# Substitutions in a nanobody directed at NLRP10

The target is human NACHT, LRR and PYD domains-containing protein 10 (NLRP10).

Target sequence: SLVVLQGSAGTGKTTLARKMVLDWATGTLYPGRFDYVFYVSCKEVVLLLESKLEQLLFWCCGDNQAPVTEILRQPERLLFILDGFDELQRPFEEKLKKRGLSPKESLLHLLIRRHTLPTCSLLITTRPLALRNLEPLLKQARHVHILGFSEEERARYFSSYFTDEKQADRAFDIVQKNDILYKACQVPGICWVVCSWLQGQMERGKVVLETPRNSTDIFMAYVSTFLPPDDDGGCSELSRHRVLRSLCSLAAEGIQHQRFLFEEAELRKHNLDGPRLAAFLSSNDYQLGLAIKKFYSFRHISFQDFFHAMSYLVKEDQ

Starting nanobody (VHH), numbered sequentially along the chain: EVQLVESGGGLVQPGGSLRLSCAASGFTFSHYWMAWYRQAPGKGRELVAGITSEGYTSYADSVKGRFTISRDNAKNTLYLQMNSLRPEDTAVYYCAAQRSGFYTWGTPDYWGQGTLVTVSS

The two are predicted to dock like this:
């Protein structure tokens, strides 16, 4: 079977996908239905240099001792979770073209079109904006929508985010007094940004006197709280403005090329120090053949979108 | 050099409780999914409980409601609280670590040496 799980950025699709893998492993979800469940991050699949099924399985298992023959003996007992189809696009196609392959011959497209392992089960997560690219590949798909947090779920999120119950109560009280902010927290990704912002304010001993009135203000409050000055010191406002422009430039370049993972050299091209920008960029190590390489990404896809949009507002000097 | 060292196993009567600990070193503990497996005599190793790097937990049906997995990232320690123990829980219990984010839940990257839990009257 094939299921498409769709929802706006930050609605918890990736969290749900990873929860499903663990619940399957413990026997709680789909008992006896699948011999193997594979989680595939679409933004990371660009790091695969070959389009062979064996390499995908090794990638997913994290070791070259994966019993490929046994896994493929009964394809109807396999589940592939393809997370973030909206993050797949151009860098993957460009790599295929460099190797003389068409996008139709990519492993992920062959899986989705049911040409490879046509009896396996698929779960695909995506933002709605990518459905126009996905739907022509689908045959008989069931669609499921994620709508975000209920009011009860928002309260629980704040309680679990903060280790101190008093902090959680204060943070939630601040949010509840602003209807626009409270409604924005229906989106789990925004809820995280708001909680992170409030925690940052409390850790810095600051009193929250004004709350953001829209999603742009929410991201700007986070940026203002966590944006460090440039390494060369001096005037902190000038240095922070330069770092902000560099983040916008990285995000814009990434969006232009549909790239969501960046090497350290790309950060240096934009005068960015990845470790100092942990509030905005996360890093992961990836096994690429015999080598391990570090890549950076924005902590949430919404940050890359936000900085890209902001690049049009930052004045061009030239 | 990665090390996972279990402790807290022993002999206990049915209905009793035990708390297992696993001290971890040699890797960034907070970035790993952690789990407890067990292996009864003559049987294969089975996943008992898991906890993601984000703190989400899951349990095998045979232990749900009786066992609680938890982690303390500040102490690099994984725990398993086992209540209402039954003779069927008799096994060697293993601590395991698997790198999060990019793997199916399959073969863990690292294993401990195991600690024996015996439940008998």
């Amino acid at each position: 079977s094939l299921v498409v799980l769709q929802g706006s950025a930050g609605t918890g699709k990736t969290t749900l996908a990873r929860k499903m893998v663990l619940d399957w492993a413990t026997g709680t979800l789909y008992p006896g239905r699948f011999d193997y469940v594979f989680y595939v991050s679409c933004k990371e699949v660009v790091l695969l240099l070959e389009s062979k099924l064996e390499q995908l399985l090794f990638w997913c298992c994290g070791d070259n001792q994966a019993p490929v023959t046994e896994i493929l003996r009964q394809p109807e007992r396999l589940l592939f979770i393809l997370d973030g189809f909206d993050e797949l696009q151009r860098p993957f196609e460009e790599k295929l073209k460099k190797r003389g392959l068409s996008p139709k011959e990519s492993l992920l497209h062959l899986l989705i079109r049911r040409h490879t392992l046509p009896t396996c089960s698929l779960l695909i997560t995506t933002r709605p904006l990518a459905l126009r690219n996905l739907e022509p590949l689908l045959k008989q798909a069931r669609h499921v929508h994620i709508l975000g947090f209920s009011e009860e779920e928002r309260a629980r999120y704040f309680s679990s985010y903060f280790t101190d119950e008093k902090q959680a109560d204060r943070a939630f009280d601040i949010v509840q007094k602003n209807d626009i902010l409270y409604k924005a927290c229906q989106v789990p990704g925004i809820c995280w940004v708001v909680c992170s912002w409030l925690q940052g304010q409390m850790e810095r001993g600051k009193v929250v006197l004004e709350t953001p009135r829209n999603s742009t203000d929410i991201f700007m409050a986070y940026v203002s709280t966590f944006l460090p000055p440039d390494d060369d010191g001096g005037c902190s406002e000038l240095s922070r403005h330069r770092v902000l422009r560099s983040l916008c430039s990285l995000a814009a370049e990434g969006i232009q090329h549909q790239r969501f993972l960046f090497e350290e050299a790309e950060l240096r091209k934009h005068n960015l120090d990845g470790p100092r920008l942990a509030a905005f960029l996360s890093s992961n190590d990836y096994q690429l053949g015999l080598a391990i390489k570090k890549f950076y990404s924005f902590r949430h896809i919404s940050f890359q979108d936000f900085f890209h949009a902001m690049s049009y507002l930052v004045k061009e000097d030239q | 050099e990665v090390q996972l060292v279990e402790s807290g196993g022993g002999l206990v009567q049915p209905g009793g409780s035990l708390r297992l600990s696993c001290a971890a070193s040699g890797f960034t503990f907070s970035h790993y999914w952690m789990a407890w497996y067990r292996q009864a005599p003559g049987k294969g190793r089975e996943l008992v409980a898991g906890i993601t790097s984000e703190g989400y937990t899951s349990y095998a049906d045979s232990v749900k409601g009786r066992f609680t997995i938890s982690r303390d990232n500040a102490k690099n320690t994984l725990y398993l609280q086992m209540n209402s123990l039954r003779p069927e829980d008799t096994a060697v219990y293993y601590c395991a670590a698997q790198r999060s984010g990019f793997y199916t839940w399959g073969t863990p990257d690292y294993w401990g040496q195991g600690t024996l839990v015996t439940v008998s009257s």

Every structure and every effect on binding described here is computed rather than measured.

1. T107F, in the binder's CDR3, gives a large predicted improvement on the starting design. With Thr107, the binder cannot be placed reliably on the target, whereas Phe107 rests against target Tyr36, Cys61 and Pro67. An aromatic ring probably covers this largely nonpolar patch in a way that a short, polar threonine cannot. The variant becomes the working design, the best so far and the basis for further substitutions.

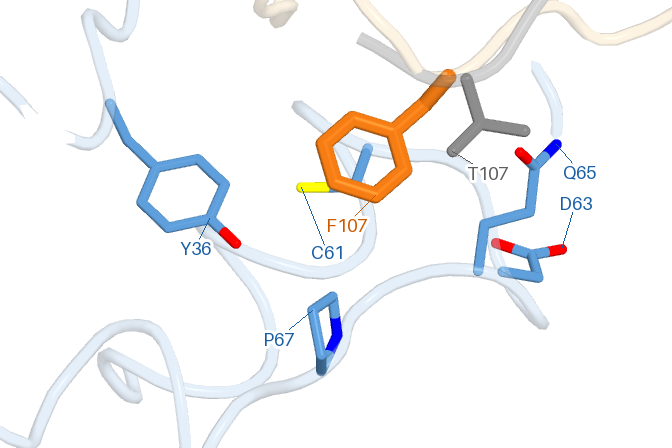
T107F beside target Tyr36, Cys61 and Pro67, with the old side chain gray, the new one orange and target residues blue. Dashes in these pictures mark polar contacts in a single prediction; the discussion ignores those that don't recur across predictions.

2. Carrying F102K and Y103E in CDR3, the binder is predicted to bind far worse than the working design. Binder Phe102 lies among target Val40, Glu44, Val45, Leu48, Leu56, Trp59 and Cys60. Binder Tyr103 touches target Val21 and Tyr39, and pairs with the latter through backbone hydrogen bonding. The variant has no dependable pose, plausibly because burying charges in such hydrophobic surroundings is costly. Both substitutions are discarded, their separate effects unknown.

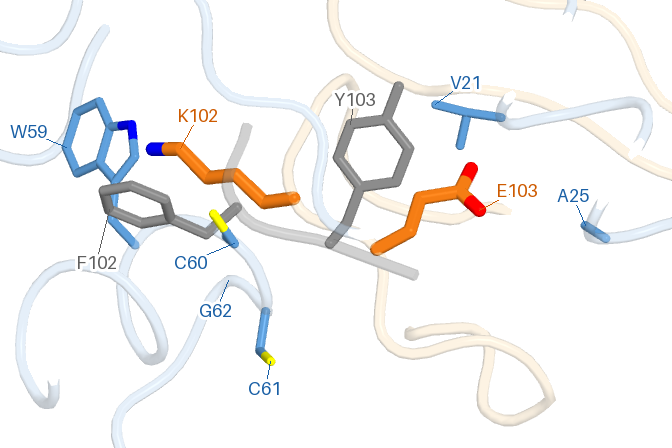
F102K and Y103E near target Val21, Trp59 and Cys60, with the old binder overlaid on the new pose.

3. The binder bearing W105Y and F107I in CDR3 is expected to engage the target far less tightly than the working design does. Binder Trp105 covers Val21, Leu22 and Ala25 on a target helix, while Phe107 occupies its nonpolar patch. With both replaced, no clear binding mode emerges. The smaller side chains may fill these surfaces poorly, although either substitution could be responsible. Neither is kept.

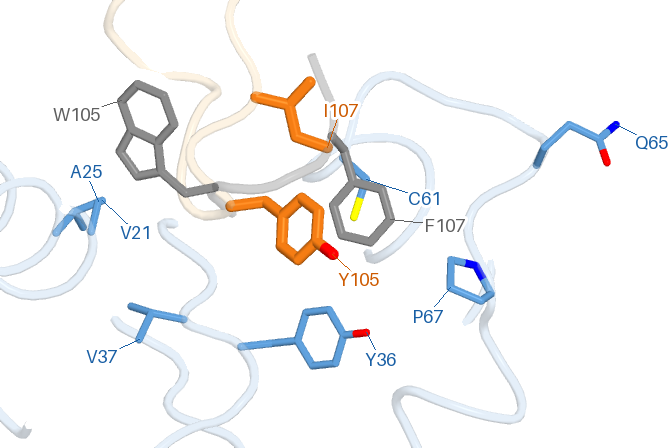
W105Y and F107I with target Val21, Ala25, Tyr36, Cys61 and Pro67.

4. The computed outcome of W33A, F107Y and Y110S is probably a loss. In CDR1, Ala33 gives up the contact of Trp33 with target Arg18. Binder Tyr107 keeps the ring's packing and hydrogen-bonds to target Tyr36, while CDR3 position 110 has no lasting target contact as either residue. However, the binder shifts: its Phe102 leaves target Val45, and its Tyr103 and Thr104 lose hydrogen bonds to the backbone of target Tyr39 and Val37. These losses may outweigh the new bond, and the working design stands.

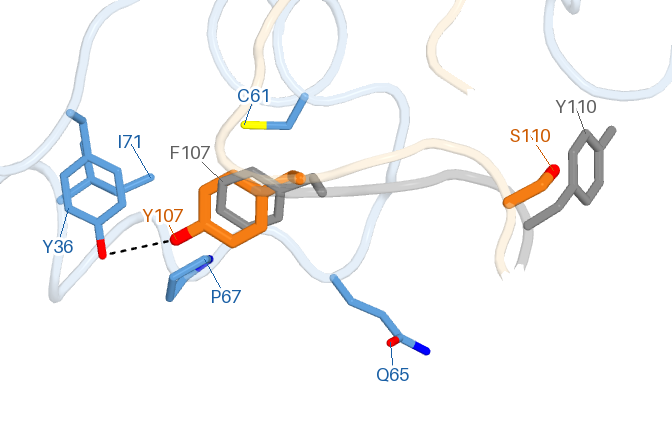
F107Y and Y110S, shown with target Tyr36, Cys61 and Pro67.

5. W33A, Q98L and F107T together give a large predicted regression from the working design. Beforehand, binder Trp33 touches target Arg18, binder Gln98 in CDR3 has no steady partner, and binder Phe107 meets target Tyr36, Cys61 and Pro67. Afterward, the binder's placement is uncertain. The return to threonine is a natural suspect, since the starting design behaves similarly, but the other substitutions may contribute. The set is dropped.

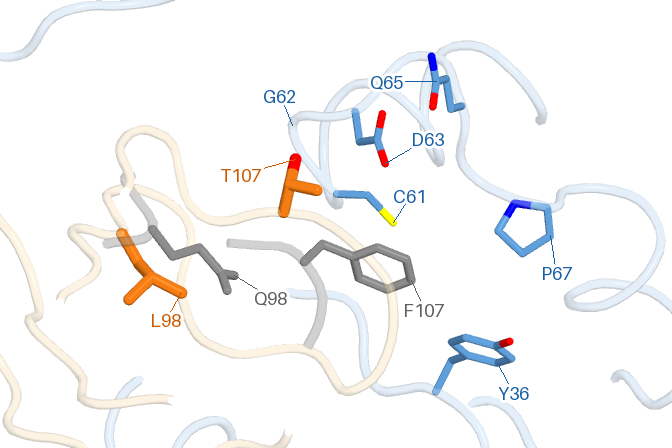
F107T and Q98L, shown with target Tyr36, Cys61, Asp63 and Pro67.

6. Carrying W33A and F107Y, the binder is predicted to bind far better than the working design. Its Ala33 again loses target Arg18, and its Tyr107 packs against target Cys61 and Pro67 but no longer Tyr36. In CDR2, Thr52 gains contact with target Leu22, and Glu54 with target Thr15, so removing the bulky tryptophan may let that loop settle closer. Variant 4 differs only by Y110S, which suggests that binder Tyr110 matters indirectly, perhaps by supporting CDR3. Both substitutions enter the working design.

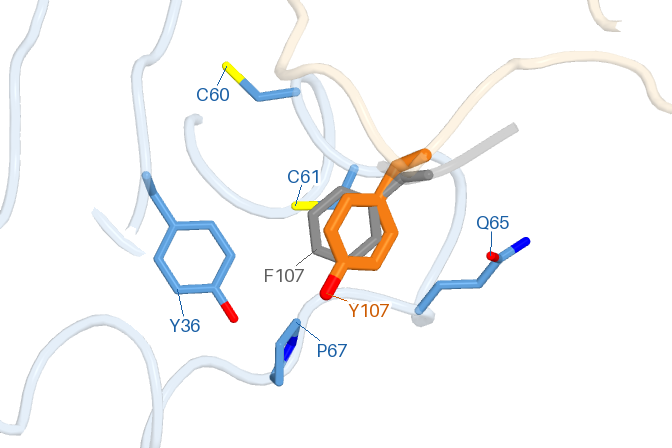
F107Y beside target Tyr36, Cys61 and Pro67.

7. The binder bearing A33V and Y107T is modelled as engaging the target far less tightly than the working design does. Its Ala33 has no stable target contact to lose, whereas its Tyr107 lies against target Cys61 and Pro67. The variant finds no convincing pose. Loss of the ring is a likely cause, though an effect of the branched valine cannot be excluded. Neither substitution is retained.

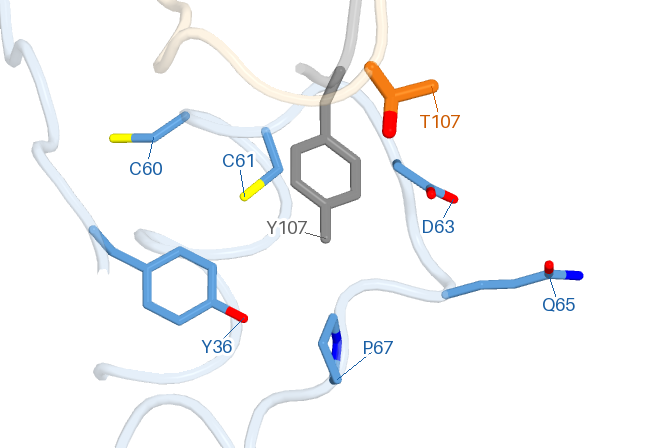
Y107T near target Tyr36, Cys61 and Pro67.

8. The predicted outcome of G50A and Y107T is a large loss. Gly50, in CDR2, only grazes target Leu22, while the threonine again removes the ring that meets target Cys61 and Pro67. The complex cannot be modelled with confidence, as with every Thr107 sequence so far. This strengthens the case for an aromatic residue there without revealing what G50A does alone. The working design is unchanged.

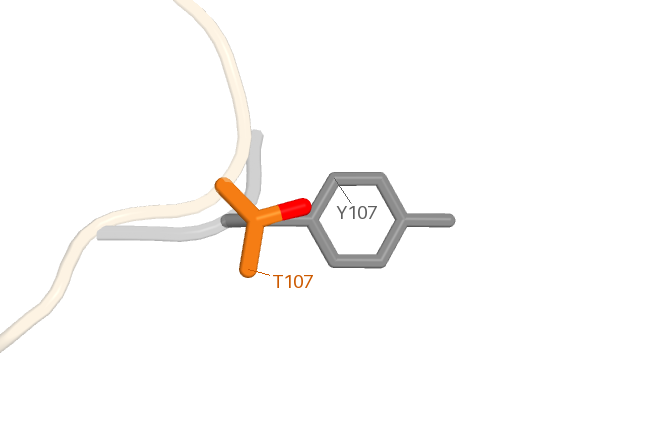
Y107T with the old binder overlaid on the new pose and no target residue near enough to draw.

9. E54Y and S100E give essentially no predicted change from the working design. In CDR3, Glu100 preserves the backbone hydrogen bond of Ser100 to target Arg18 and adds packing and a salt bridge. Binder position 54 meanwhile trades its own Arg18 salt bridge and its contact with target Thr15 for hydrogen bonding and packing with that arginine. Other contacts come and go, including a loss between binder Phe102 and target Leu48. Gains and losses may cancel, and the pair is not adopted.

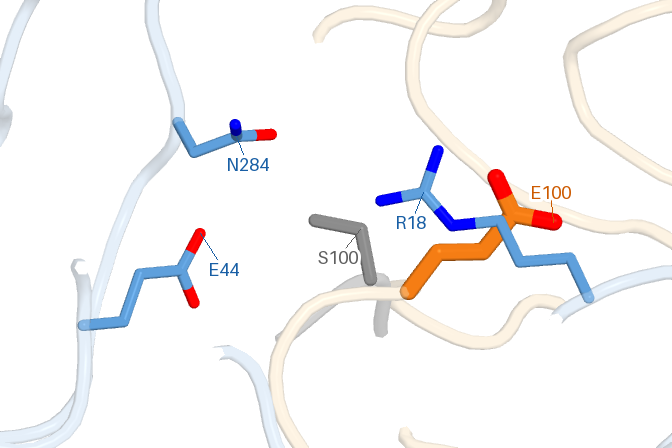
S100E beside target Arg18, Glu44 and Asn284.

10. Carrying S100E and D109R, the binder is expected to bind better than the working design. Its Glu100 again adds packing and a salt bridge to target Arg18, while its Glu54 gives up that bridge and hydrogen-bonds to target Thr15. In CDR3, Arg109 forms a salt bridge with target Asp63, where Asp109 has no steady contact. Matching opposite charges plausibly outweighs the packing lost at target Leu22 and Ala25, though the credit cannot be divided. Both substitutions are carried forward.

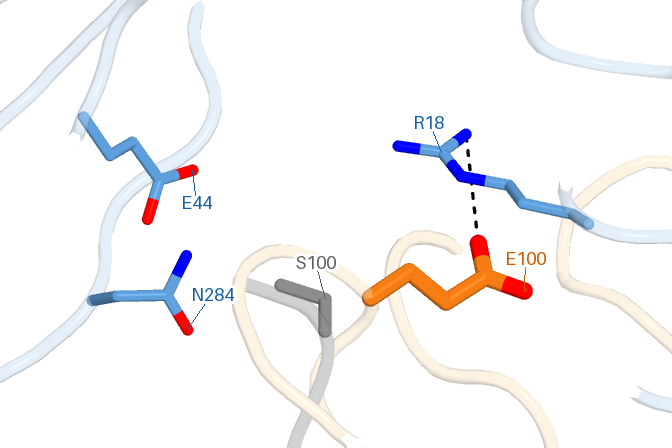
Target Arg18, Glu44 and Asn284 around the S100E substitution.

11. The binder bearing T104N in CDR3 is predicted to engage the target less tightly than the working design does. Threonine and asparagine both touch target Phe38 and hydrogen-bond to the backbone of target Val37 and Cys60, and asparagine adds packing against Cys60. These local contacts do not explain the loss. The branched threonine may hold the loop in a better shape, since the variant also loses contacts from binder Phe102 to target Val45 and binder Glu54 to target Thr15. Thr104 stays.

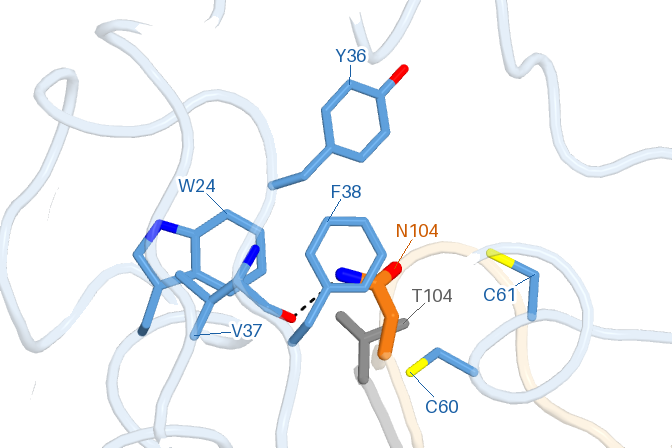
T104N among target Val37, Phe38 and Cys60.

12. The computed outcome of Q98E and E100S for engagement of the target is a loss. Binder position 98 makes no persistent target contact in either form. Binder Ser100 hydrogen-bonds to target Asn284 but surrenders all the interactions of Glu100 with target Arg18. Binder Glu54 recovers its salt bridge to that arginine while losing its bond to target Thr15. The exchange appears unfavorable, although the new charge at position 98 could also matter. Neither substitution is kept.

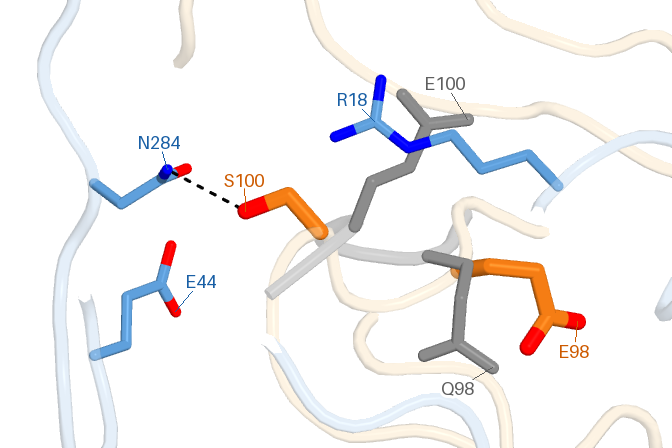
E100S and Q98E, shown with target Arg18, Glu44 and Asn284.

13. S30D, H31N and G106N leave predicted binding about level with the working design. In CDR1, Asp30 loses the faint contact of Ser30 with target Arg299, and Asn31 exchanges the histidine's packing against target Ser282 for a hydrogen bond to the backbone of target Ser283. In CDR3, Asn106 reaches a surface that glycine leaves unused, touching target Trp24 and Tyr36 and bonding to the backbone of target Asp35. The cost of stripping water from polar groups may offset these additions. The working design stands.

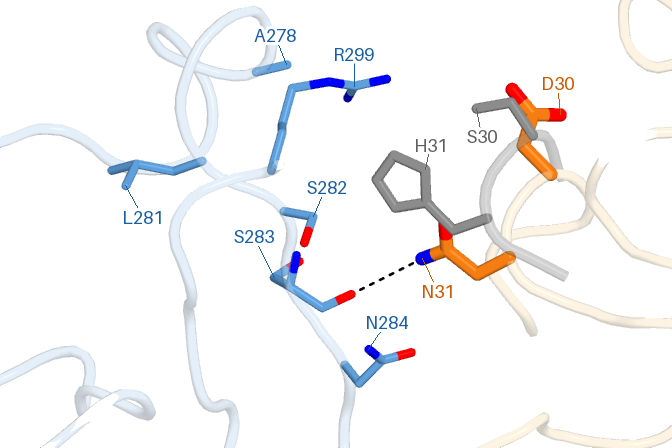
H31N and S30D near target Ser282, Ser283, Asn284 and Arg299.

14. Carrying S53Y and Y110H, the binder is predicted to bind worse than the working design. Ser53, in CDR2, only brushes target Arg18, and the larger tyrosine merely adds a glancing contact with target Asn284. Binder position 110 still lacks a steady partner. CDR1 gains hydrogen bonds, but binder Glu54 loses its bond to target Thr15 and binder Ser58 its packing with target Thr26. The contacts give no clear cause, though an indirect role for Tyr110 would again fit. Both substitutions are discarded.

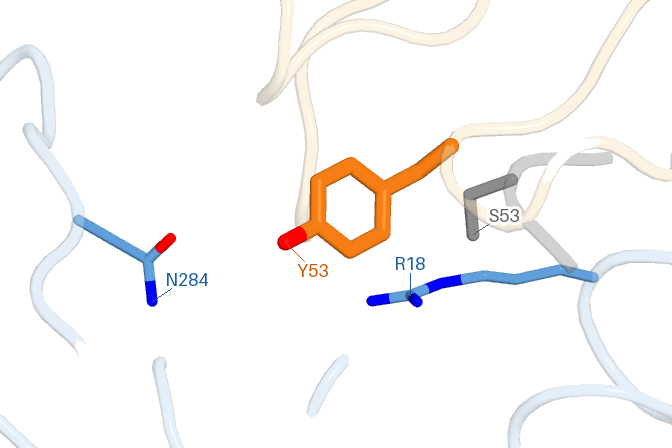
S53Y beside target Arg18 and Asn284.

15. The binder bearing H31N, E54Q, Y56S, G106N and Y107F is expected to engage the target slightly more tightly than the working design does. Its Asn31 and Asn106 repeat their contacts from variant 13, with Asn31 also bonding to target Asn284. Binder Gln54 preserves the interactions with target Thr15, and binder Phe107 keeps target Cys61 and Pro67 but loses the Tyr36 contact that Tyr107 makes in the working design. In CDR2, Ser56 retains target Lys19 but releases target Asp23. The smaller residue may let its neighbors approach, as binder Thr52, Thr57 and Ser58 gain contacts with target Arg18, Lys19 and Asp23, respectively. All five enter the working design, with no single one shown to be responsible.

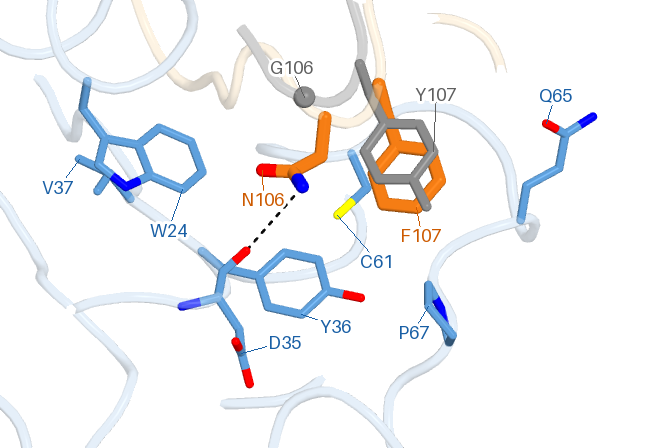
Y107F and G106N with target Trp24, Asp35, Tyr36, Cys61 and Pro67.

16. The modelled outcome of N106M is a slight loss. Methionine preserves the packing against target Trp24 and Tyr36, but has no amide to hydrogen-bond to the backbone of target Asp35. That bond probably gives asparagine its small advantage, although other contacts also change: binder Arg99 gains target Asn284 and Tyr286, while binder Phe102 loses target Val40. Asn106 stays.

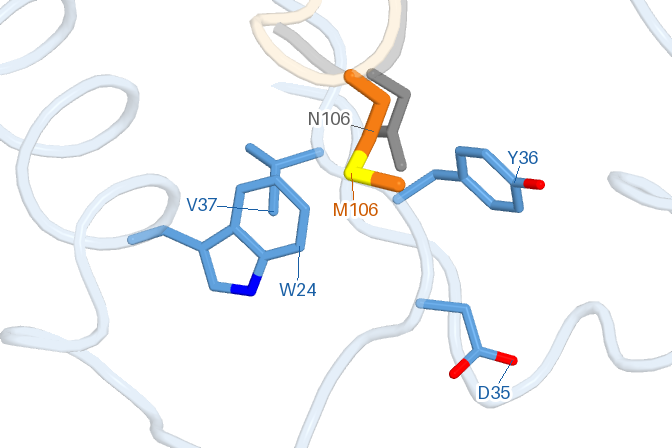
N106M beside target Trp24, Asp35 and Tyr36.

17. G50I and I51W, in CDR2, give a large predicted regression from the working design. Both original residues lightly touch target Leu22; afterward, Ile50 packs against it and Trp51 has no stable target contact. Binder Thr52 moves from target Arg18 to Leu22, and binder Asn31 and Gln54 lose hydrogen bonds to target Asn284 and Thr15. Extra bulk at the base of the loop may distort it enough to outweigh the new packing. The pair is rejected.

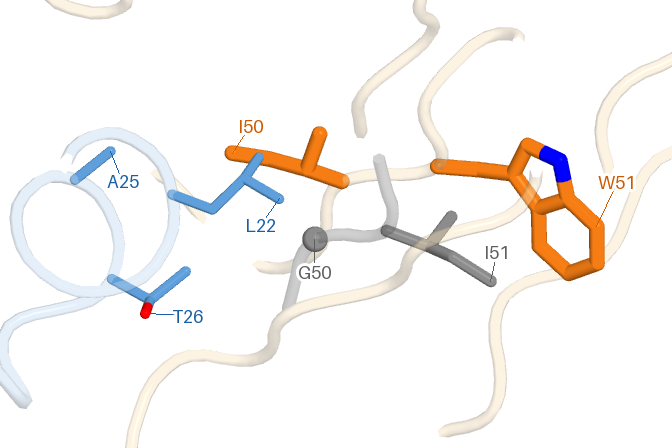
G50I and I51W near target Leu22, Ala25 and Thr26.

18. Carrying F27R, S30D and Q54G, the binder is predicted to bind much like the working design. In CDR1, where neither original residue holds a target contact, Arg27 just reaches target Asp285 and Asp30 forms a salt bridge with target Arg299. In CDR2, Gly54 forfeits the glutamine's packing and hydrogen bond with target Thr15. A gain in one loop may balance a loss in the other, and the working design is retained.

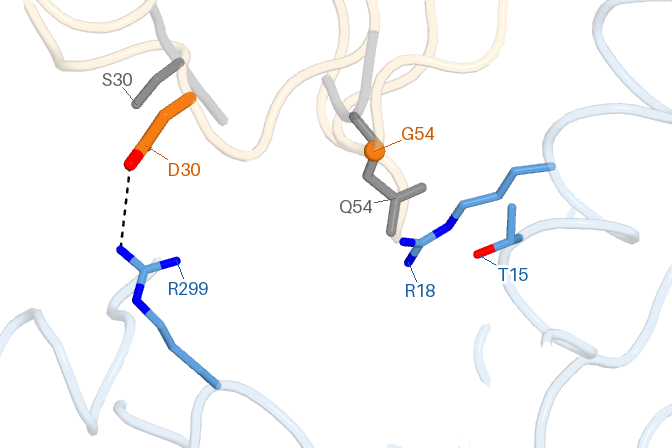
Q54G and S30D, shown with target Thr15, Arg18 and Arg299.

The best design overall is variant 15, which has a confidently modelled interface and is predicted to bind far better than the starting nanobody. It differs from the start by H31N, W33A, E54Q, Y56S, S100E, G106N, T107F and D109R.

Final sequence: EVQLVESGGGLVQPGGSLRLSCAASGFTFSNYAMAWYRQAPGKGRELVAGITSQGSTSYADSVKGRFTISRDNAKNTLYLQMNSLRPEDTAVYYCAAQREGFYTWNFPRYWGQGTLVTVSS

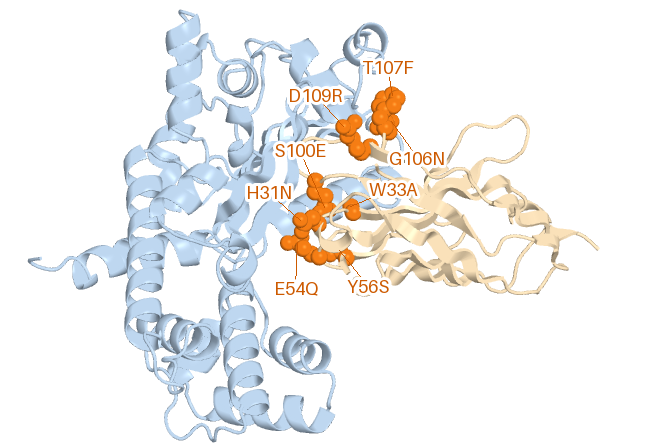
The final complex, with the target pale blue, the binder pale orange and side chains that differ from the start as orange spheres.

The predictions favor a binder whose CDR3 combines aromatic packing with backbone pairing along the target strand from Val37 to Ser41. Binder Gly101, Tyr103 and Thr104 supply the hydrogen bonds, with threonine preferred to asparagine at 104. Binder Phe102 fills the hydrophobic site around target Leu56 and Trp59, and binder Trp105 covers target Val21, Leu22 and Ala25. The clearest single gain comes from a ring at binder position 107, where phenylalanine or tyrosine meets target Cys61 and Pro67.

Around this core, the predictions favor complementary polar residues: binder Glu100 facing target Arg18, binder Asn106 bonding to the backbone of target Asp35, and small polar CDR2 residues along the target helix from Arg18 to Thr26. Binder Asn31, Ala33, Ser56, Glu100 and Arg109 are supported only in combinations, and the Arg109 salt bridge is not among the final contacts. Binder position 54 appears tolerant.

The binder changes to avoid, mostly inferred from combined substitutions, are charges at 102 and 103, smaller residues at 105 and 107 together, threonine at 107, added bulk at 50 and 51, and replacement of Tyr110. Extra peripheral contacts alone bring little predicted benefit, so preserving the fit of CDR3 comes first.